# Fitting an antibody to a HicA toxin

The surface this antibody covers spans a helix edge, strands bearing positively charged side chains, and a loop with both hydrophobic and polar residues. It belongs to a HicA family addiction module toxin from the Parcubacteria group. All structures and outcomes here are computed predictions, not laboratory measurements.

Target sequence: MSIVPLLRSAQLIKALLGAGFRIIKQSGSHVRLRHVLDSTRQTTVPIHNFPIPRWLLHAILKQTKISLKELLKLLGKK

Starting antibody variable domains: VH: QVQLQESGAEVMKPGASVKISCKATGYTFKNSVDEWVKQRPGHGLEWIGEIEHGNGETYYNEKFKGKATFTADTSSNTAYMQLSSLTSEDSAVYYCARPAKGKIYWGQGTTLTVSS VL: DIELTQSPATLSVTPGDSVSLSCRASQSIGSLFHWYQQKSHESPRLLIKYATTRLSGIPSRFSGSGSGTDFTLSINSVETEDFGMYFCQQLLLIPGTFGGGTKLEIK

The predicted pose of the binder on its target:
């Protein structure tokens, strides 16, 4: 059973870029990303100096339609 | 199945304005995005900007701010681009495009000729 | 803006030749990069998404490689239907800039 990782905003944004999302807007402390070939897949990632809460990570994965397995691959659990 | 139909070719005088439409059929989605691209011979393709149909948010290439204005009518699944203060530099083929379903759907292109 | 430089501007070949088209980005864009084909009097067509992934229906003689700043579109054994313009595009940042294009023409 995979455990949802603790991620900082930079790690999550990098994973989203690797999943085909682009940055479309940065307003203050938030980054909005949208998938380049599916506009229904979009999210906003807050930028803080603490890890993203797990409930927020789950919401972002739902909004982006990224599975936990896919996320772990993107994070280079290589 | 999904088709983007642009409005027809236009011949305009310098200083005028023109409005190009892009209607999608076979696909309706509240979060769809319509992108606009300019193509002149010898200049390749230039991204003009985009509009999100659901919320009306627009993003422009700085080069085209003040030149292009996007609107959308979500109920008719149609996006519009208005070009103002036309000059000969605006003579081009203009495409609309929509990324969806892992692909990009393109309009047939609208030829704009601005001549004095 | 991120600039894309395509080379060569024109590539003259005989059907059956194998060719490579180059596109270089002014800064790293990872794999947020597309290749397009445009035949005369037609709209562009997406060939390769994310630098390396061929779209459904695109012949296997087309392949994309590269990441970061240097990208290549390869065509093994060019067919007569392949002649036309090829454009690259970066998707990392707005505006989503295109390269200047490479014309693939019959020798």
């Amino acid at each position: 059973m995979s455990i949802v990782p603790l991620l900082r905003s930079a790690q999550l944004i990098k994973a989203l870029l690797g999943a085909g999302f682009r940055i479309i807007k940065q307003s203050g402390s938030h980054v909005r990303l949208r998938h380049v070939l599916d506009s229904t897949r979009q999210t906003t990632v807050p930028i803080h100096n603490f890890p993203i809460p797990r409930w927020l990570l789950h919401a972002i994965l739902k909004q982006t339609k990224i599975s936990l397995k896919e996320l772990l691959k993107l994070l280079g659990k290589k | 199945q999904v088709q983007l139909q642009e409005s027809g070719a236009e011949v305009m005088k310098p200083g005028a304005s023109v409005k190009i439409s892009c209607k999608a059929t076979g696909y309706t989605f509240k979060n769809s995005v319509d992108e606009w691209v300019k193509q002149r011979p010898g200049h390749g393709l230039e991204w003009i900007g985009e509009i999100e149909h659901g919320n009306g948010e627009t993003y422009y290439n700085e080069k085209f701010k003040g030149k292009a204005t996007f609107t959308a009518d979500t109920s008719s699944n149609t996006a519009y681009m208005q070009l103002s203060s036309l000059t000969s530099e605006d003579s081009a083929v203009y495409y609309c495009a929509r990324p969806a379903k892992g692909k990009i759907y393109w309009g047939q292109g609208t030829t704009l000729t601005v001549s004095s | 803006d991120i600039e894309l430089t395509q080379s060569p501007a024109t590539l003259s070949v005989t059907p059956g030749d194998s060719v490579s088209l180059s596109c270089r980005a002014s800064q790293s864009i990872g794999s947020l990069f597309h290749w397009y084909q445009q035949k005369s009097h037609e709209s562009p067509r997406l060939l390769i998404k994310y630098a390396t992934t061929r779209l459904s229906g695109i012949p296997s003689r087309f392949s994309g490689s590269g990441s970061g700043t240097d990208f290549t579109l390869s065509i093994n054994s060019v067919e007569t239907e392949d002649f036309g313009m090829y454009f690259c595009q970066q998707l990392l940042l707005i505006p989503g800039t295109f390269g200047g294009g490479t014309k693939l023409e019959i020798k």

Residues are numbered sequentially along each chain, not by an antibody convention. Each design alters the current lead, initially the starting antibody, and is compared with it.

## 1. Light-chain Leu92

Light-chain Leu92, in CDR-L3, rests against the target's Leu17. What happens on changing leucine 92 to tyrosine?

Predicted binding is about the same, so leucine stays. Tyrosine only grazes the target's Arg22, and light-chain Leu93 loses its backbone hydrogen bond to that arginine. These losses carry no evident cost.

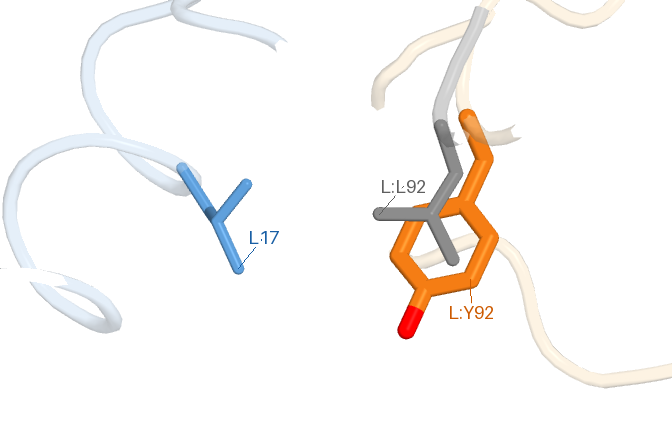
Light-chain leucine 92 to tyrosine near the target's Leu17, with the old side chain gray, the new one orange and target residues blue. Throughout, dashed lines are the polar contacts of just the one model drawn; the discussion ignores those that don't recur across predictions.

## 2. Light-chain Leu93

The backbone of light-chain Leu93 hydrogen-bonds to the target's Arg22. What about leucine 93 to methionine?

The change is predicted to be harmless, but is not kept. Methionine brushes the target's Ile23 and the hydrogen bond goes, perhaps offset by a new salt bridge between heavy-chain Glu50 and Arg22.

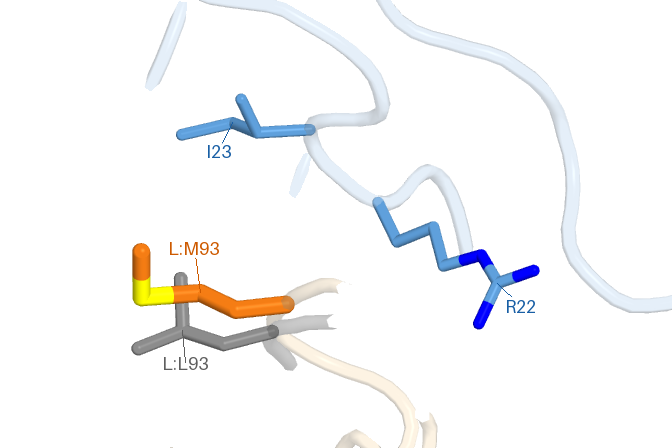
Light-chain leucine 93 to methionine, with the target's Arg22 and Ile23.

## 3. Light-chain Gly30

Light-chain Gly30, in CDR-L1, has no consistent target contact. How does glycine 30 to leucine fare?

This design is expected to be a weaker binder and is dropped. Leucine reaches the target's Leu17, and heavy-chain contacts appear, but light-chain Leu91 and Leu93 lose their backbone hydrogen bonds to the target's Arg22. The added bulk may shift how the light chain sits.

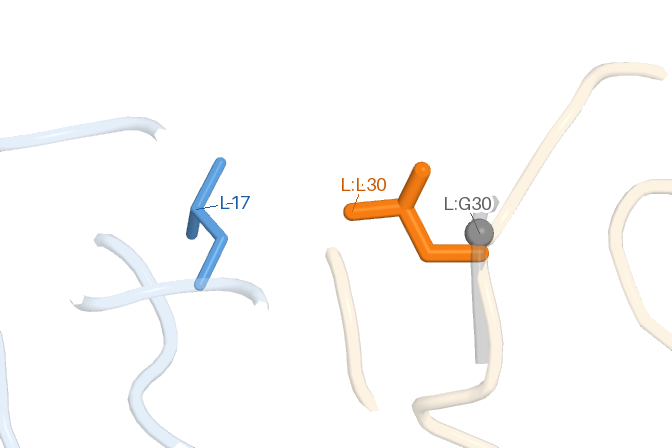
Light-chain glycine 30 to leucine, with the target's Leu17.

## 4. Heavy-chain Glu57

In CDR-H2, heavy-chain Glu57 forms a salt bridge with the target's Arg32. What follows from glutamate 57 to lysine?

Predicted binding is weaker, so glutamate remains. Lysine puts a positive charge beside Arg32, probably replacing attraction with repulsion.

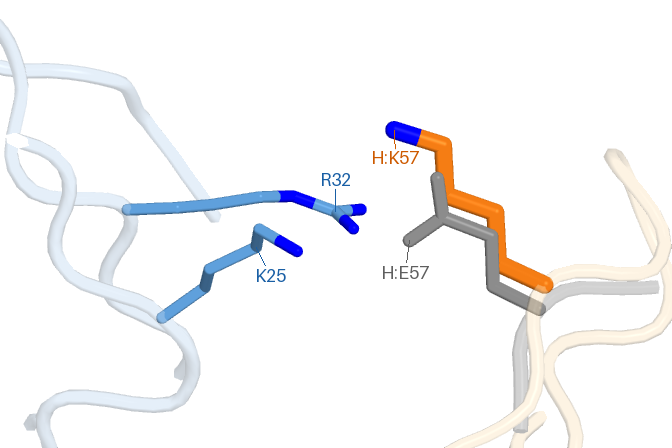
Heavy-chain glutamate 57 to lysine, with the target's Lys25 and Arg32.

## 5. Light-chain Ile94

Light-chain Ile94 lies against the target's Ile24. Does isoleucine 94 to leucine matter?

The change is computed to be favorable, and this design becomes the current lead. Leucine contacts the target's Arg22 as well as Ile24. The target's Ile23 gains a backbone hydrogen bond with light-chain Leu92 and contact with light-chain Leu93. Moving the side chain's branch point outward may let the loop settle against this strand.

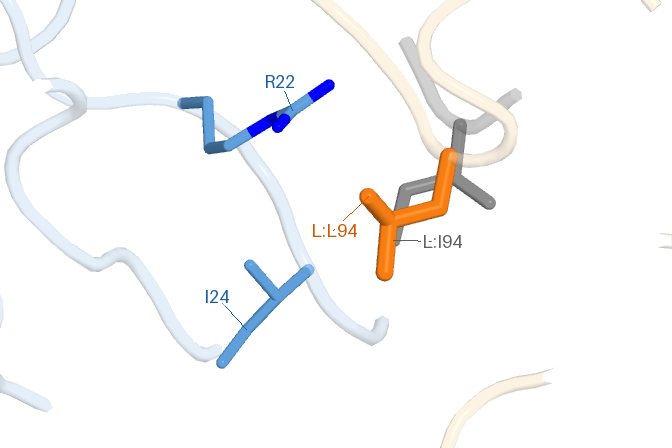
Light-chain isoleucine 94 to leucine, with the target's Arg22 and Ile24.

## 6. Heavy-chain Glu52

Heavy-chain Glu52 makes salt bridges with the target's Arg32 and Arg34. What does glutamate 52 to arginine do?

Predicted binding is stronger, and this design takes over as the current lead. Although close to those like charges, the new arginine hydrogen-bonds to the target's Ser39 backbone and to its Gln42, against which it also rests.

Heavy-chain Glu35 gains a salt bridge with the target's Arg34, heavy-chain Phe29 meets the target's Thr40, and a backbone hydrogen bond to Ser39 passes from heavy-chain Asn31 to Val33. Together, these gains plausibly outweigh the repulsion.

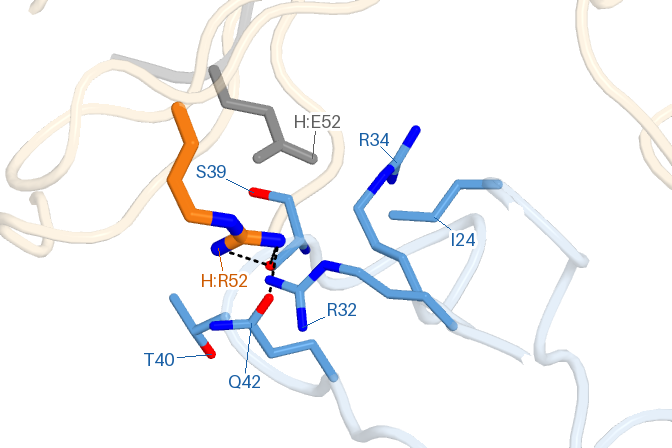
Heavy-chain glutamate 52 to arginine, with target residues including Arg32, Arg34, Ser39 and Gln42.

## 7. Light-chain Leu92 again

Light-chain Leu92 now touches the target's Leu17 and shares a backbone hydrogen bond with its Ile23. How about leucine 92 to lysine?

The change is predicted to be harmful and is discarded. Lysine loses those contacts and merely skims the target's Arg22. Light-chain Leu93 leaves Ile23, and heavy-chain Lys101 loses a backbone hydrogen bond to the target's Leu37. Since tyrosine gave up Leu17 harmlessly in an earlier lead, the charge or the wider disruption may be responsible.

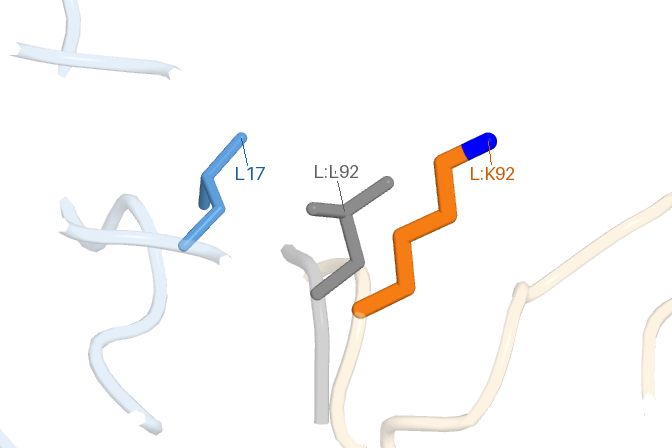
Light-chain leucine 92 to lysine, with the target's Leu17.

## 8. Heavy-chain Arg52

Heavy-chain Arg52 hydrogen-bonds to the target's Ser39 and Gln42. What comes of arginine 52 to lysine?

A weaker binder is expected, so arginine stays. Lysine makes only glancing contact with Gln42, and heavy-chain Glu57 fits less closely against the target's Arg32. Arginine's advantage probably lies in its reach and its broad hydrogen-bonding tip, since positive charge alone does not reproduce it.

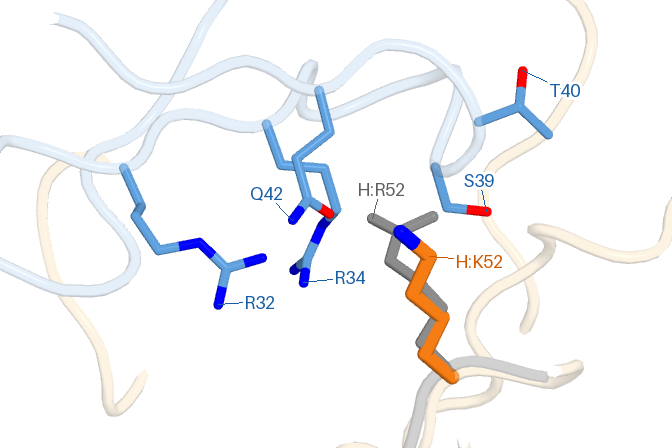
Heavy-chain arginine 52 to lysine, with target residues including Arg32, Arg34, Ser39 and Gln42.

## 9. Heavy-chain Thr28

Heavy-chain Thr28, in CDR-H1, has no lasting contact with the target. What is the effect of threonine 28 to isoleucine?

Predicted binding is essentially unchanged, and threonine is retained. Isoleucine finds no steady partner either, which likely explains the indifference.

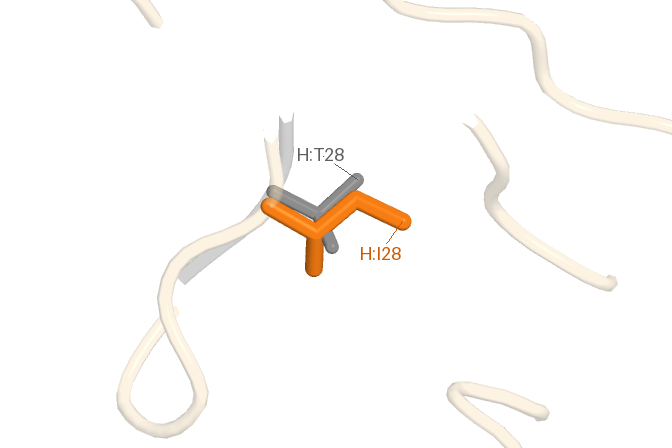
Heavy-chain threonine 28 to isoleucine, with no target residue close enough to draw.

## 10. Light-chain Leu32

Light-chain Leu32 nestles against the target's Leu17 and Gly20. How does the interface respond to leucine 32 to phenylalanine?

Predicted binding is far weaker, and the change is rejected. The complex can no longer be modelled reliably, so there are no contacts to interpret. The rigid ring may be too large for this spot.

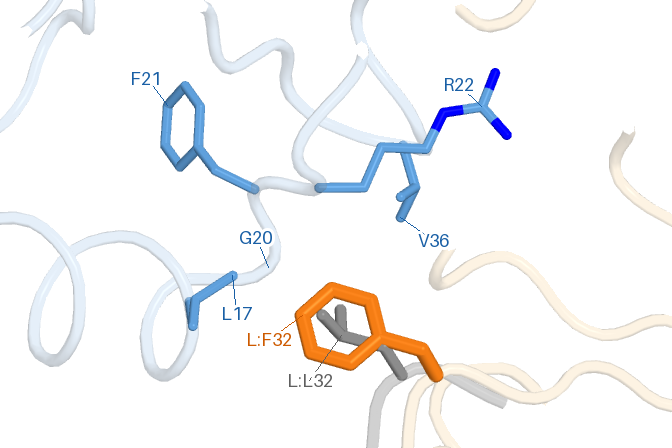
Light-chain leucine 32 to phenylalanine, with target residues including Leu17, Gly20 and Phe21.

## 11. Heavy-chain Gly102

In CDR-H3, heavy-chain Gly102 shares a backbone hydrogen bond with the target's Leu37. What results from glycine 102 to serine?

This is computed to be unfavorable, so glycine stays. The hydrogen bond disappears, as do heavy-chain contacts with the target's Arg34, Ser39 and Thr40. The loop may need a backbone shape that glycine adopts more easily.

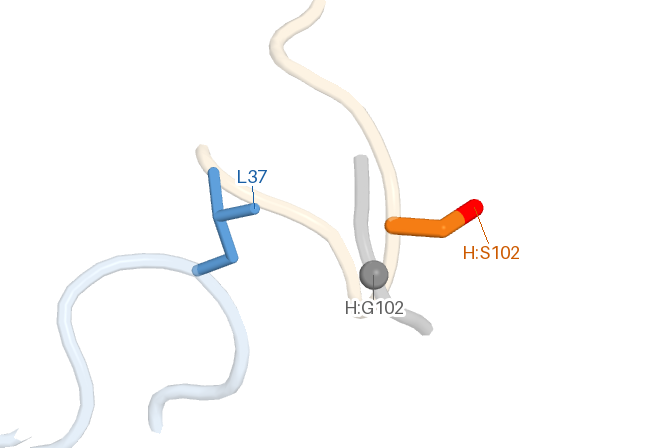
Heavy-chain glycine 102 to serine, with the target's Leu37.

## 12. Heavy-chain Lys101

Heavy-chain Lys101 also bonds backbone to backbone with the target's Leu37. What about lysine 101 to glycine?

The change is predicted to be neutral and is not adopted. Glycine only brushes the target's Leu37 and Asp38, and heavy-chain Glu57 loosens against the target's Arg32. Neither the lysine side chain nor that hydrogen bond seems essential.

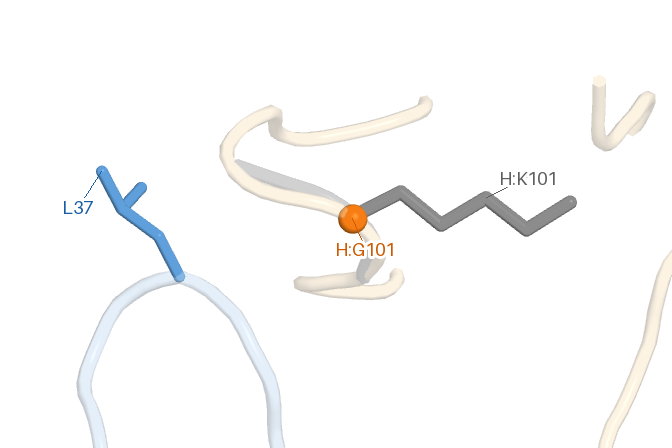
Heavy-chain lysine 101 to glycine, with the target's Leu37.

## 13. Heavy-chain Ile104

Heavy-chain Ile104 presses against the target's Leu37. Where does isoleucine 104 to leucine lead?

Predicted binding holds level, and the current lead stands. The new leucine and light-chain Tyr50 both ease away from Leu37, while light-chain Leu46 gains contact with it, possibly compensating.

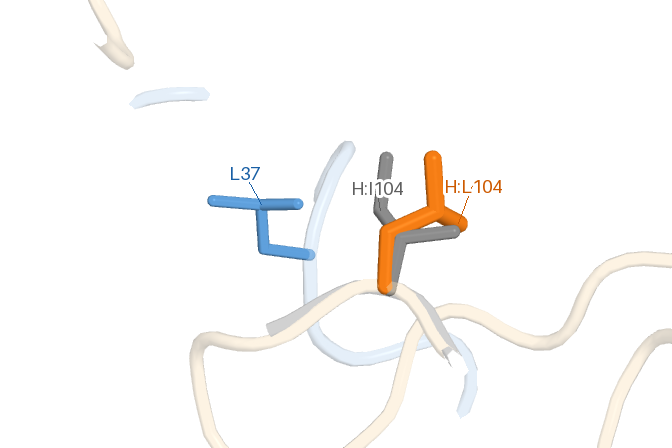
Heavy-chain isoleucine 104 to leucine, with the target's Leu37.

## 14. Heavy-chain Ile104 again

At the same contact with the target's Leu37, how does heavy-chain isoleucine 104 to methionine compare?

An equally good binder is expected, so isoleucine remains. Methionine grazes the target's Val36 and Leu37, and heavy-chain Arg52, Glu57 and Pro99 lose some packing. Light-chain Leu46 again meets Leu37, suggesting that this hydrophobic pocket can rearrange.

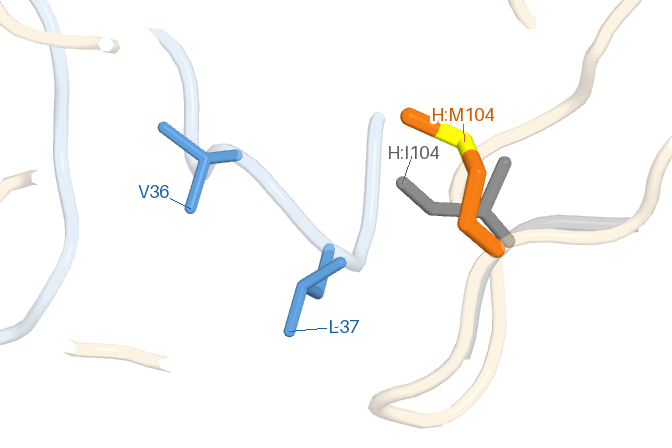
Heavy-chain isoleucine 104 to methionine, with the target's Val36 and Leu37.

## 15. Light-chain Leu91

Light-chain Leu91 touches the target's Val36, and its backbone hydrogen-bonds to the target's Arg22. What happens with leucine 91 to isoleucine?

The change is computed to be highly unfavorable and is dropped. No dependable bound arrangement emerges, leaving the cause uncertain. Branching next to the backbone might crowd the loop where it meets Arg22.

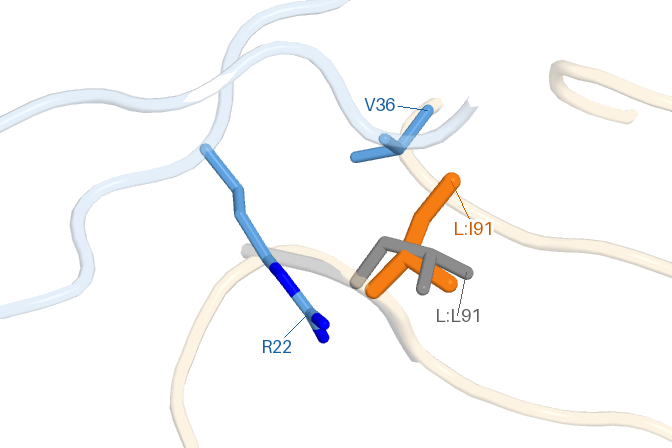
Light-chain leucine 91 to isoleucine, with the target's Arg22 and Val36.

## The resulting antibody

The best design combines light-chain isoleucine 94 to leucine with heavy-chain glutamate 52 to arginine. Its predicted binding is far stronger than the starting antibody's, and its interface is modelled with confidence.

Final sequences: VH: QVQLQESGAEVMKPGASVKISCKATGYTFKNSVDEWVKQRPGHGLEWIGEIRHGNGETYYNEKFKGKATFTADTSSNTAYMQLSSLTSEDSAVYYCARPAKGKIYWGQGTTLTVSS VL: DIELTQSPATLSVTPGDSVSLSCRASQSIGSLFHWYQQKSHESPRLLIKYATTRLSGIPSRFSGSGSGTDFTLSINSVETEDFGMYFCQQLLLLPGTFGGGTKLEIK

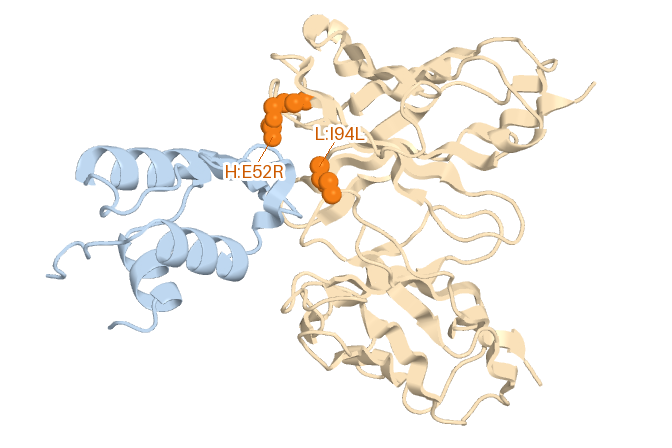
The final complex, with the target pale blue, the antibody pale orange and the changed side chains as orange spheres.

## What this target wants

On the light chain, the predictions favor leucines at 32, 91 and 94, facing the target's Leu17 and Gly20, Val36, and Ile24 respectively. Backbone hydrogen bonds tie CDR-L3 to the target's Arg22 and Ile23. Shape appears decisive: leucine is preferred to isoleucine at both 91 and 94. The predictions argue against phenylalanine at light-chain 32, leucine at 30 and lysine at 92.

On the heavy chain, they favor glutamate at 57 opposite the target's Arg32, while Glu35 and Glu50 pair with the target's Arg34. Heavy-chain 52 does best with arginine, which reaches the target's Ser39 and Gln42; lysine is disfavored at both 52 and 57. Around the target's Leu37, the predictions favor the backbone hydrogen bonds of CDR-H3, with glycine kept at heavy-chain 102 and any of isoleucine, leucine or methionine at 104.